# Reading an antibody interface on 4-oxalocrotonate tautomerase

The surface our antibody covers on 4-oxalocrotonate tautomerase, from Thiothrix, consists of two helical stretches and a short loop. It is largely polar, with acidic side chains and threonines on the helices, and a histidine and lysines in the loop.

Here is the target: MPYIRVQLGKPVSPTETLRLADGITDVMTTILHKKQSLVSVSVETLPASQWFIGGQNMAEQTETTAFVSAKITEGTNTVEEKAQAIAAIYTLLGEVLGTLAEASYIVLDCLPATDWGYGGRTPASRKG

And here is the starting antibody Fv: VH: EVQLVESGGGLIQPGGSLRLSCAASGLTFSSIVLSWVRQAPGKGLEWVSVILVNDVTYYADSVKGRFTISRDNSKNTLYLQMNSLRAEDTAVYYCARIYNNRYSWGQGTLVTVSS VL: DIQMTQSPSSLSASVGDRVTITCQASQDIEFLLNWYQQKPGKAPKLLIYDADELHTGVPSRFSGSGSGTDFTFTISSLQPEDIATYYCQQYEDGSTTFGQGTRLEIK

Structure prediction before any mutation:
Amino acid sequence: MPYIRVQLGKPVSPTETLRLADGITDVMTTILHKKQSLVSVSVETLPASQWFIGGQNMAEQTETTAFVSAKITEGTNTVEEKAQAIAAIYTLLGEVLGTLAEASYIVLDCLPATDWGYGGRTPASRKG
Amino acid sequence: EVQLVESGGGLIQPGGSLRLSCAASGLTFSSIVLSWVRQAPGKGLEWVSVILVNDVTYYADSVKGRFTISRDNSKNTLYLQMNSLRAEDTAVYYCARIYNNRYSWGQGTLVTVSS
Amino acid sequence: DIQMTQSPSSLSASVGDRVTITCQASQDIEFLLNWYQQKPGKAPKLLIYDADELHTGVPSRFSGSGSGTDFTFTISSLQPEDIATYYCQQYEDGSTTFGQGTRLEIK
């Protein structure tokens, strides 16, 4: 059931987009044990001139920037699984995009089972 | 398509050491999750070890401290270093790639530990 | 570790029969269960993933159901080529475990 938003500081090809979405889906299922059919990934880009790290405009740097926010249900993953997922997504981004700025954040937004849902129902209501 | 070919099995005496290899093709090796699973003759499947992206490793309690999983990305090869072998380690050893929680298996290599 | 108990350990059935194999987890694993077929001398082959999803290329006579702790694998009409040992696999915890297997024979 996770939703993952990917925001990139450079343009990407359709092939690169597919690689990112596929790899993120694999992380969500293999490391975080989520149901593949419910993994939802969206990819968007910003111009590097609209992205700043340490006050520096990233259009003037050689590194690529990224931000990933993955929403998951609180209490469904261990600390170790979360750490592995963050590392795996960062590695994937680097393989597809090239050298990443270190201040590229991968965030796991852990939401109460009452506060989000798919198909119009919360995870709490599906446990009955 | 990922293809996995195991090698390095054979007959070894108790207390000996053996290194298994698994050659992988069809993918960038550094970005995949790889595992060893074994099956003793006439018995079920038993997970042995896994190596994750960034080379984080986990082991079954039955092999911890004796077996070491590793990989060489330049050779697209996964390894299992097996030390202090025991008769109960006799099994077919499968290399597997884990993708979306699904195992893709090699054909296996037999390790026999007996005097 | 999560224990997986399969039933029966072996079974014999006729071509055309409906075959049912069950798997019980020692704790709630939601849908995090796969079913594999292993023929003699071969590596295991995935049939069902996420408890009830048919893997690509697998005949529709195979199915899975269940959630939580109790899972069922069904062959709706047994074929001669279905002689194999069948395993469930949980992946709720990082060390994954397999059921002990169910040997299926044609009588």

Every structure and effect we discuss comes from computational prediction, and real binding may differ. Numbering runs sequentially along each chain. We compare each variant with the reference, the best design so far.

## 1. Heavy-chain position 101

We begin in CDR-H3 with N to A at heavy-chain position 101, which is expected to enhance affinity. The asparagine hydrogen-bonds to the backbone of target T29. Alanine rests against that residue instead and keeps the backbone hydrogen bond to target T30. A small side chain may simply fit this helix better. This variant becomes the reference.

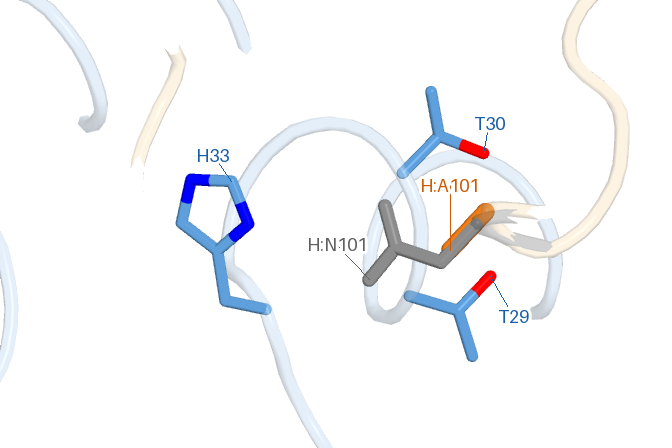
Heavy-chain N to A at position 101 beside target T29, T30 and H33, with the old side chain gray, the new one orange and target residues blue. Only one of the repeated predictions is pictured each time, with dashes for its possible hydrogen bonds; the text follows the consensus of the predictions, so the two can differ.

## 2. Heavy-chain position 52 and light-chain position 49

Combining L to E at heavy-chain position 52 with Y to Q at light-chain position 49 ranks far worse. The glutamate adds a hydrogen bond to target Q84, and the glutamine makes one to target Q36. However, heavy-chain V53 and Y99 lose their packing against target T91 and D22, respectively. The new bonds may not repay the cost of burying polar groups, though we cannot blame either mutation alone.

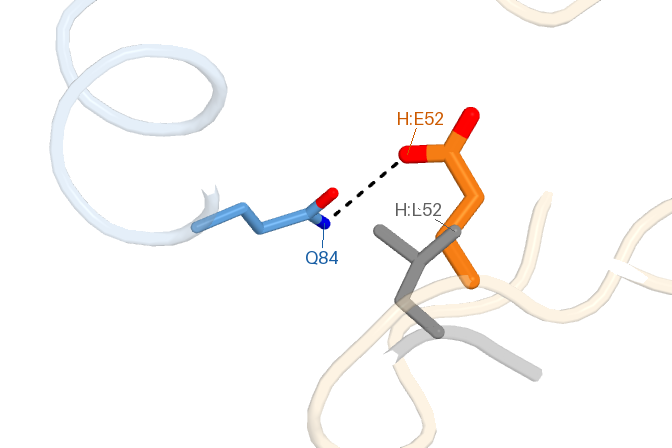
Heavy-chain L to E at position 52, with target Q84.

## 3. Heavy-chain positions 53 and 58

Two heavy-chain mutations, V to I at position 53 and Y to W at position 58, leave the ranking about the same. Isoleucine, like valine, sits against target A88 and T91. Tryptophan replaces tyrosine's hydrogen bond to target E80 with packing. We keep the reference.

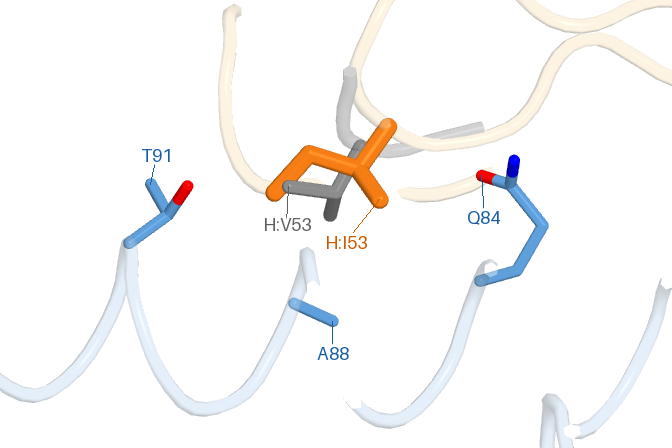
Heavy-chain V to I at position 53, with target Q84, A88 and T91.

## 4. Heavy-chain position 28

In CDR-H1, T to D at heavy-chain position 28 is expected to have little effect on affinity. Threonine only grazes target R19, and aspartate finds no lasting partner, so the nearby positive charge goes unused.

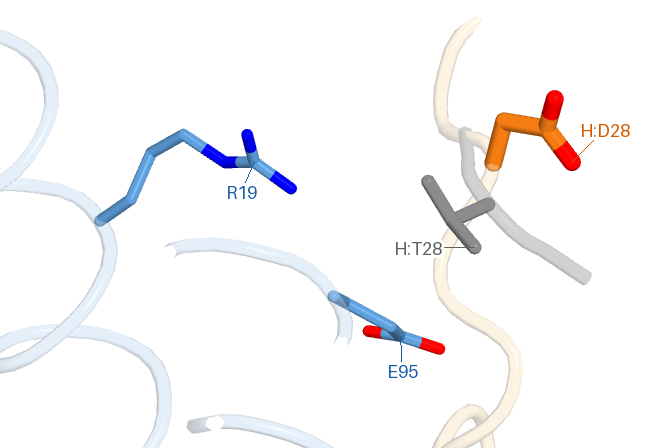
Heavy-chain T to D at position 28, with target R19 and E95.

## 5. Light-chain position 31

With F to D at light-chain position 31, in CDR-L1, the design ranks better. Phenylalanine lies against target K35. Aspartate preserves that contact and adds a salt bridge to the lysine, which plausibly explains the gain. We carry this mutation forward.

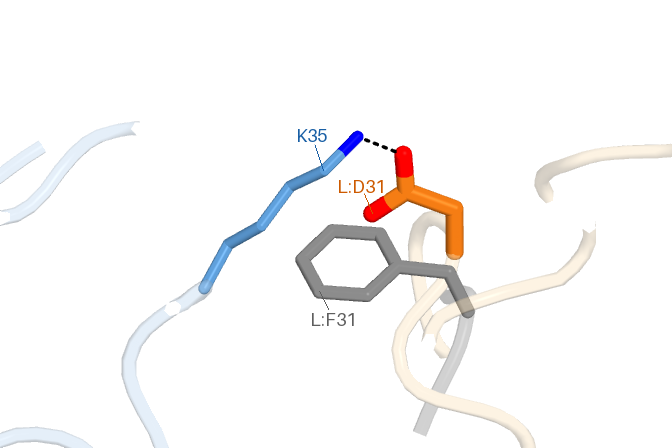
Light-chain F to D at position 31, with target K35.

## 6. Heavy-chain position 98

I to G at heavy-chain position 98 is expected to reduce affinity sharply. Isoleucine leans on target T30, whereas glycine has no side chain to offer. The antibody shifts, heavy-chain L52 and V56 leave target Q84, and heavy-chain Y99 loses its hydrogen bond to target D22. New contacts form, but the isoleucine seems to brace the more favorable pose.

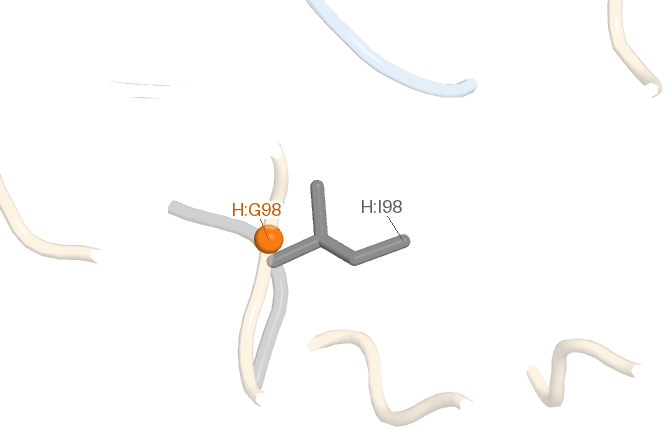
Heavy-chain I to G at position 98, with the old binder overlaid on the new pose and no target residue near enough to draw.

## 7. Heavy-chain positions 58 and 99

Next comes Y to K at both heavy-chain positions 58 and 99, a pair expected to enhance affinity. At 99, tyrosine's hydrogen bond to target D22 and packing against D22 and D26 give way to a salt bridge with D22. At 58, both residues merely brush target E80, and lysine also skims Q84. Positive charge suits these acidic surroundings, but neither mutation is tested alone. Both enter the reference.

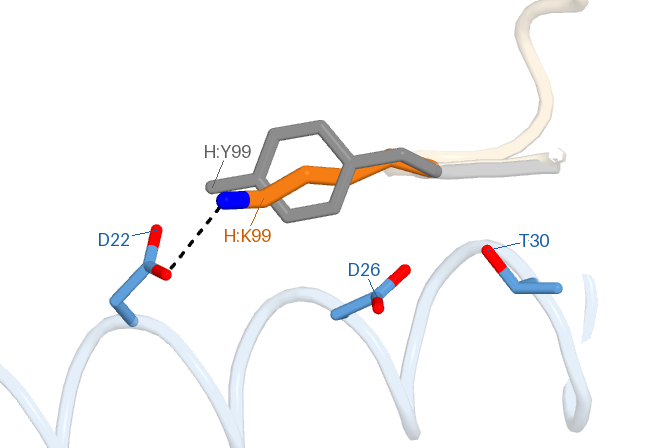
Heavy-chain Y to K at position 99, with target D22, D26 and T30.

## 8. Light-chain position 91

The ranking hardly moves with Y to T at light-chain position 91, in CDR-L3. Tyrosine's packing against target H33 is replaced by a backbone hydrogen bond, while light-chain E92 loses its own backbone bond to H33. These changes may roughly cancel, and we retain tyrosine.

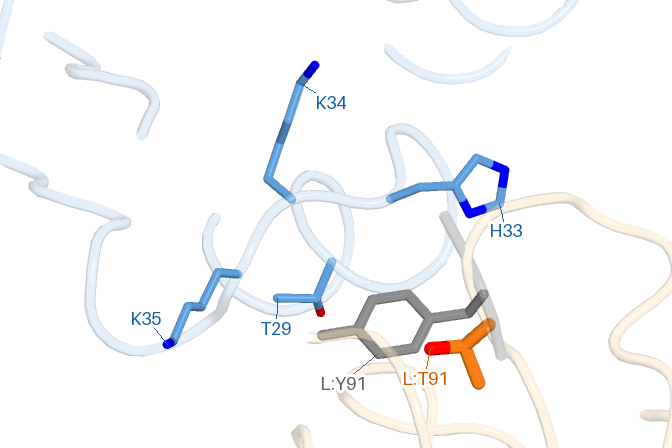
Light-chain Y to T at position 91, with target T29, H33, K34 and K35.

## 9. Heavy-chain position 30

For S to H at heavy-chain position 30, predicted affinity is essentially unchanged. Both side chains hydrogen-bond to target E95, so the larger ring appears to add little.

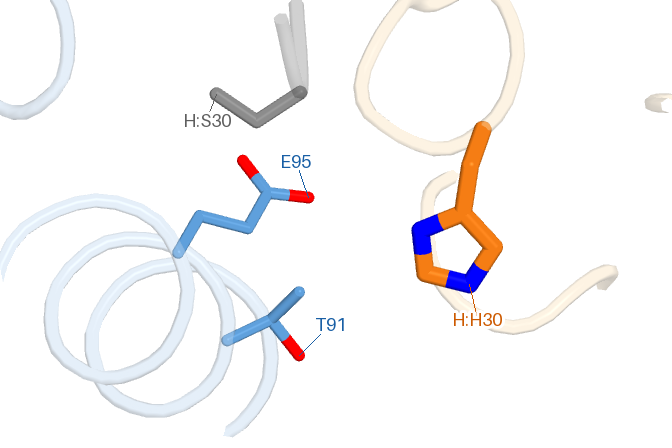
Heavy-chain S to H at position 30, with target T91 and E95 and the old binder overlaid on the new pose.

## 10. Light-chain position 91

Y to S at light-chain position 91 ranks level with the reference. As with threonine, a backbone hydrogen bond to target H33 replaces the ring's packing, and light-chain E92 gives up its bond. The aromatic ring looks dispensable.

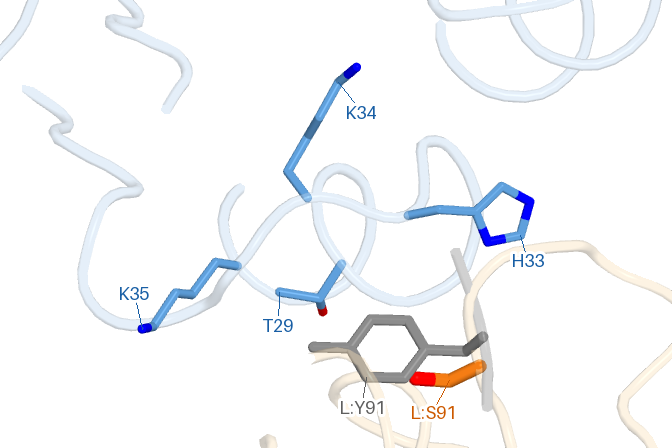
Light-chain Y to S at position 91, with target T29, H33, K34 and K35.

## 11. Heavy-chain position 53

Back in CDR-H2, V to M at heavy-chain position 53 makes no clear difference to the ranking. Valine touches target T91, while the longer methionine reaches target V27 and A88. This patch seems to accept several hydrophobic shapes.

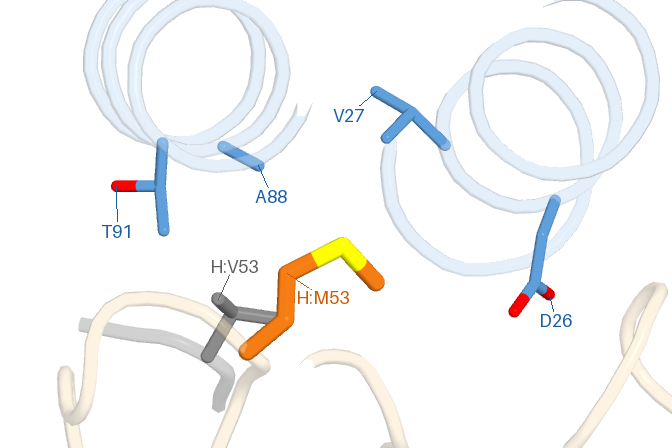
Heavy-chain V to M at position 53, with target D26, V27, A88 and T91.

## 12. Light-chain position 93

D to S at light-chain position 93 is expected to leave affinity about where it is. Aspartate makes only glancing contact with target H33 and E81, and serine with H33 alone, so little seems to be at stake.

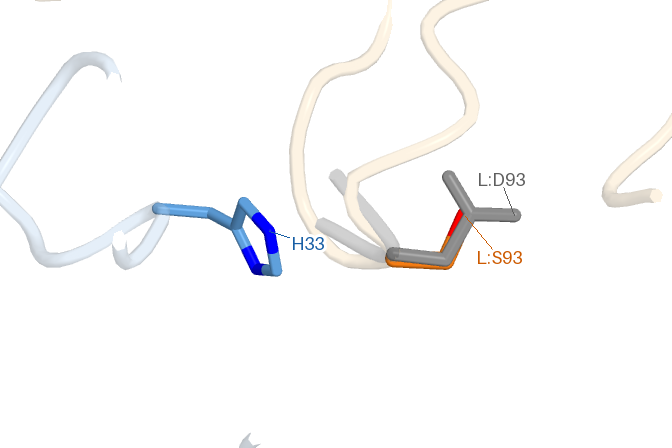
Light-chain D to S at position 93, with target H33.

## 13. Heavy-chain position 30 and light-chain position 92

Pairing S to H at heavy-chain position 30 with E to R at light-chain position 92 ranks much like the reference. This time histidine lies against target E95 without a hydrogen bond. Arginine loses the glutamate's backbone bond to target H33 and brings positive charge near target K127. The contacts do not explain why this carries no evident penalty.

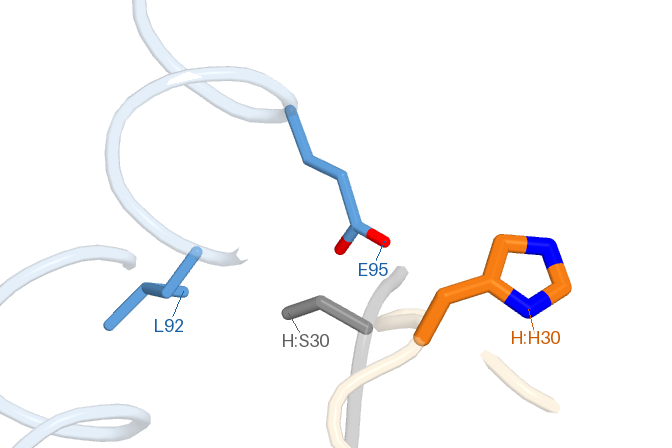
Heavy-chain S to H at position 30, with target L92 and E95.

## 14. Heavy-chain position 102

A large drop in predicted affinity follows R to N at heavy-chain position 102. Arginine hydrogen-bonds to target Q36, which the shorter asparagine scarcely reaches. Heavy-chain V53 and A101 also lose their packing, despite new hydrogen bonds elsewhere. Arginine's reach probably matters, and it stays.

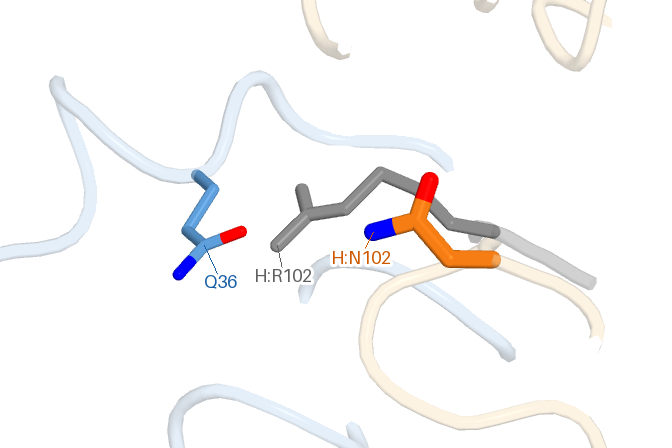
Heavy-chain R to N at position 102, with target Q36.

## 15. Heavy-chain position 101

Restoring the starting residue, A to N at heavy-chain position 101, ranks far worse. Both residues touch target T29 and make the backbone bond to T30, so local contacts do not explain the gap. Elsewhere, light-chain L32 and D50 lose contact with target K35, and heavy-chain V53 with target T91. As in variant 1, alanine is preferred, perhaps because asparagine's bulk disturbs the fit.

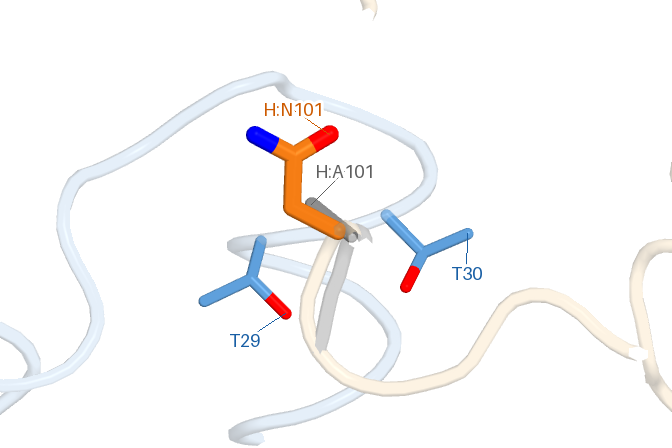
Heavy-chain A to N at position 101, with target T29 and T30.

## What this target wants

The best design overall is variant 7, carrying heavy-chain K58, K99 and A101 with light-chain D31. It ranks far better than the start, and its interface is predicted with confidence.

Here is its sequence: VH: EVQLVESGGGLIQPGGSLRLSCAASGLTFSSIVLSWVRQAPGKGLEWVSVILVNDVTKYADSVKGRFTISRDNSKNTLYLQMNSLRAEDTAVYYCARIKNARYSWGQGTLVTVSS VL: DIQMTQSPSSLSASVGDRVTITCQASQDIEDLLNWYQQKPGKAPKLLIYDADELHTGVPSRFSGSGSGTDFTFTISSLQPEDIATYYCQQYEDGSTTFGQGTRLEIK

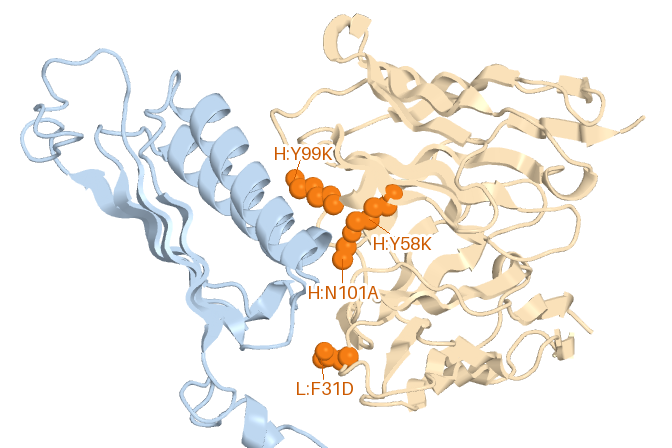
The final complex, with the target pale blue, the binder pale orange and side chains that differ from the start as orange spheres.

The predictions favor an interface centered on heavy-chain CDR-H3: hydrophobic I98 against target T30, small A101 against T29, and long R102 reaching Q36. Heavy-chain N100, never varied here, hydrogen-bonds to target D26, T29 and T30.

Around that core, they favor complementary charges: light-chain D31 for target K35, and heavy-chain K99 for target D22, though the latter is supported only together with K58. Heavy-chain position 53 accepts different hydrophobic side chains, while heavy-chain 28 and 30 and light-chain 91 to 93 tolerate the changes tried.

The predictions argue against glycine at heavy-chain 98, asparagine at heavy-chain 101 or 102, and the combination of heavy-chain E52 with light-chain Q49. On this surface, extra hydrogen bonds are no guarantee of better predicted affinity.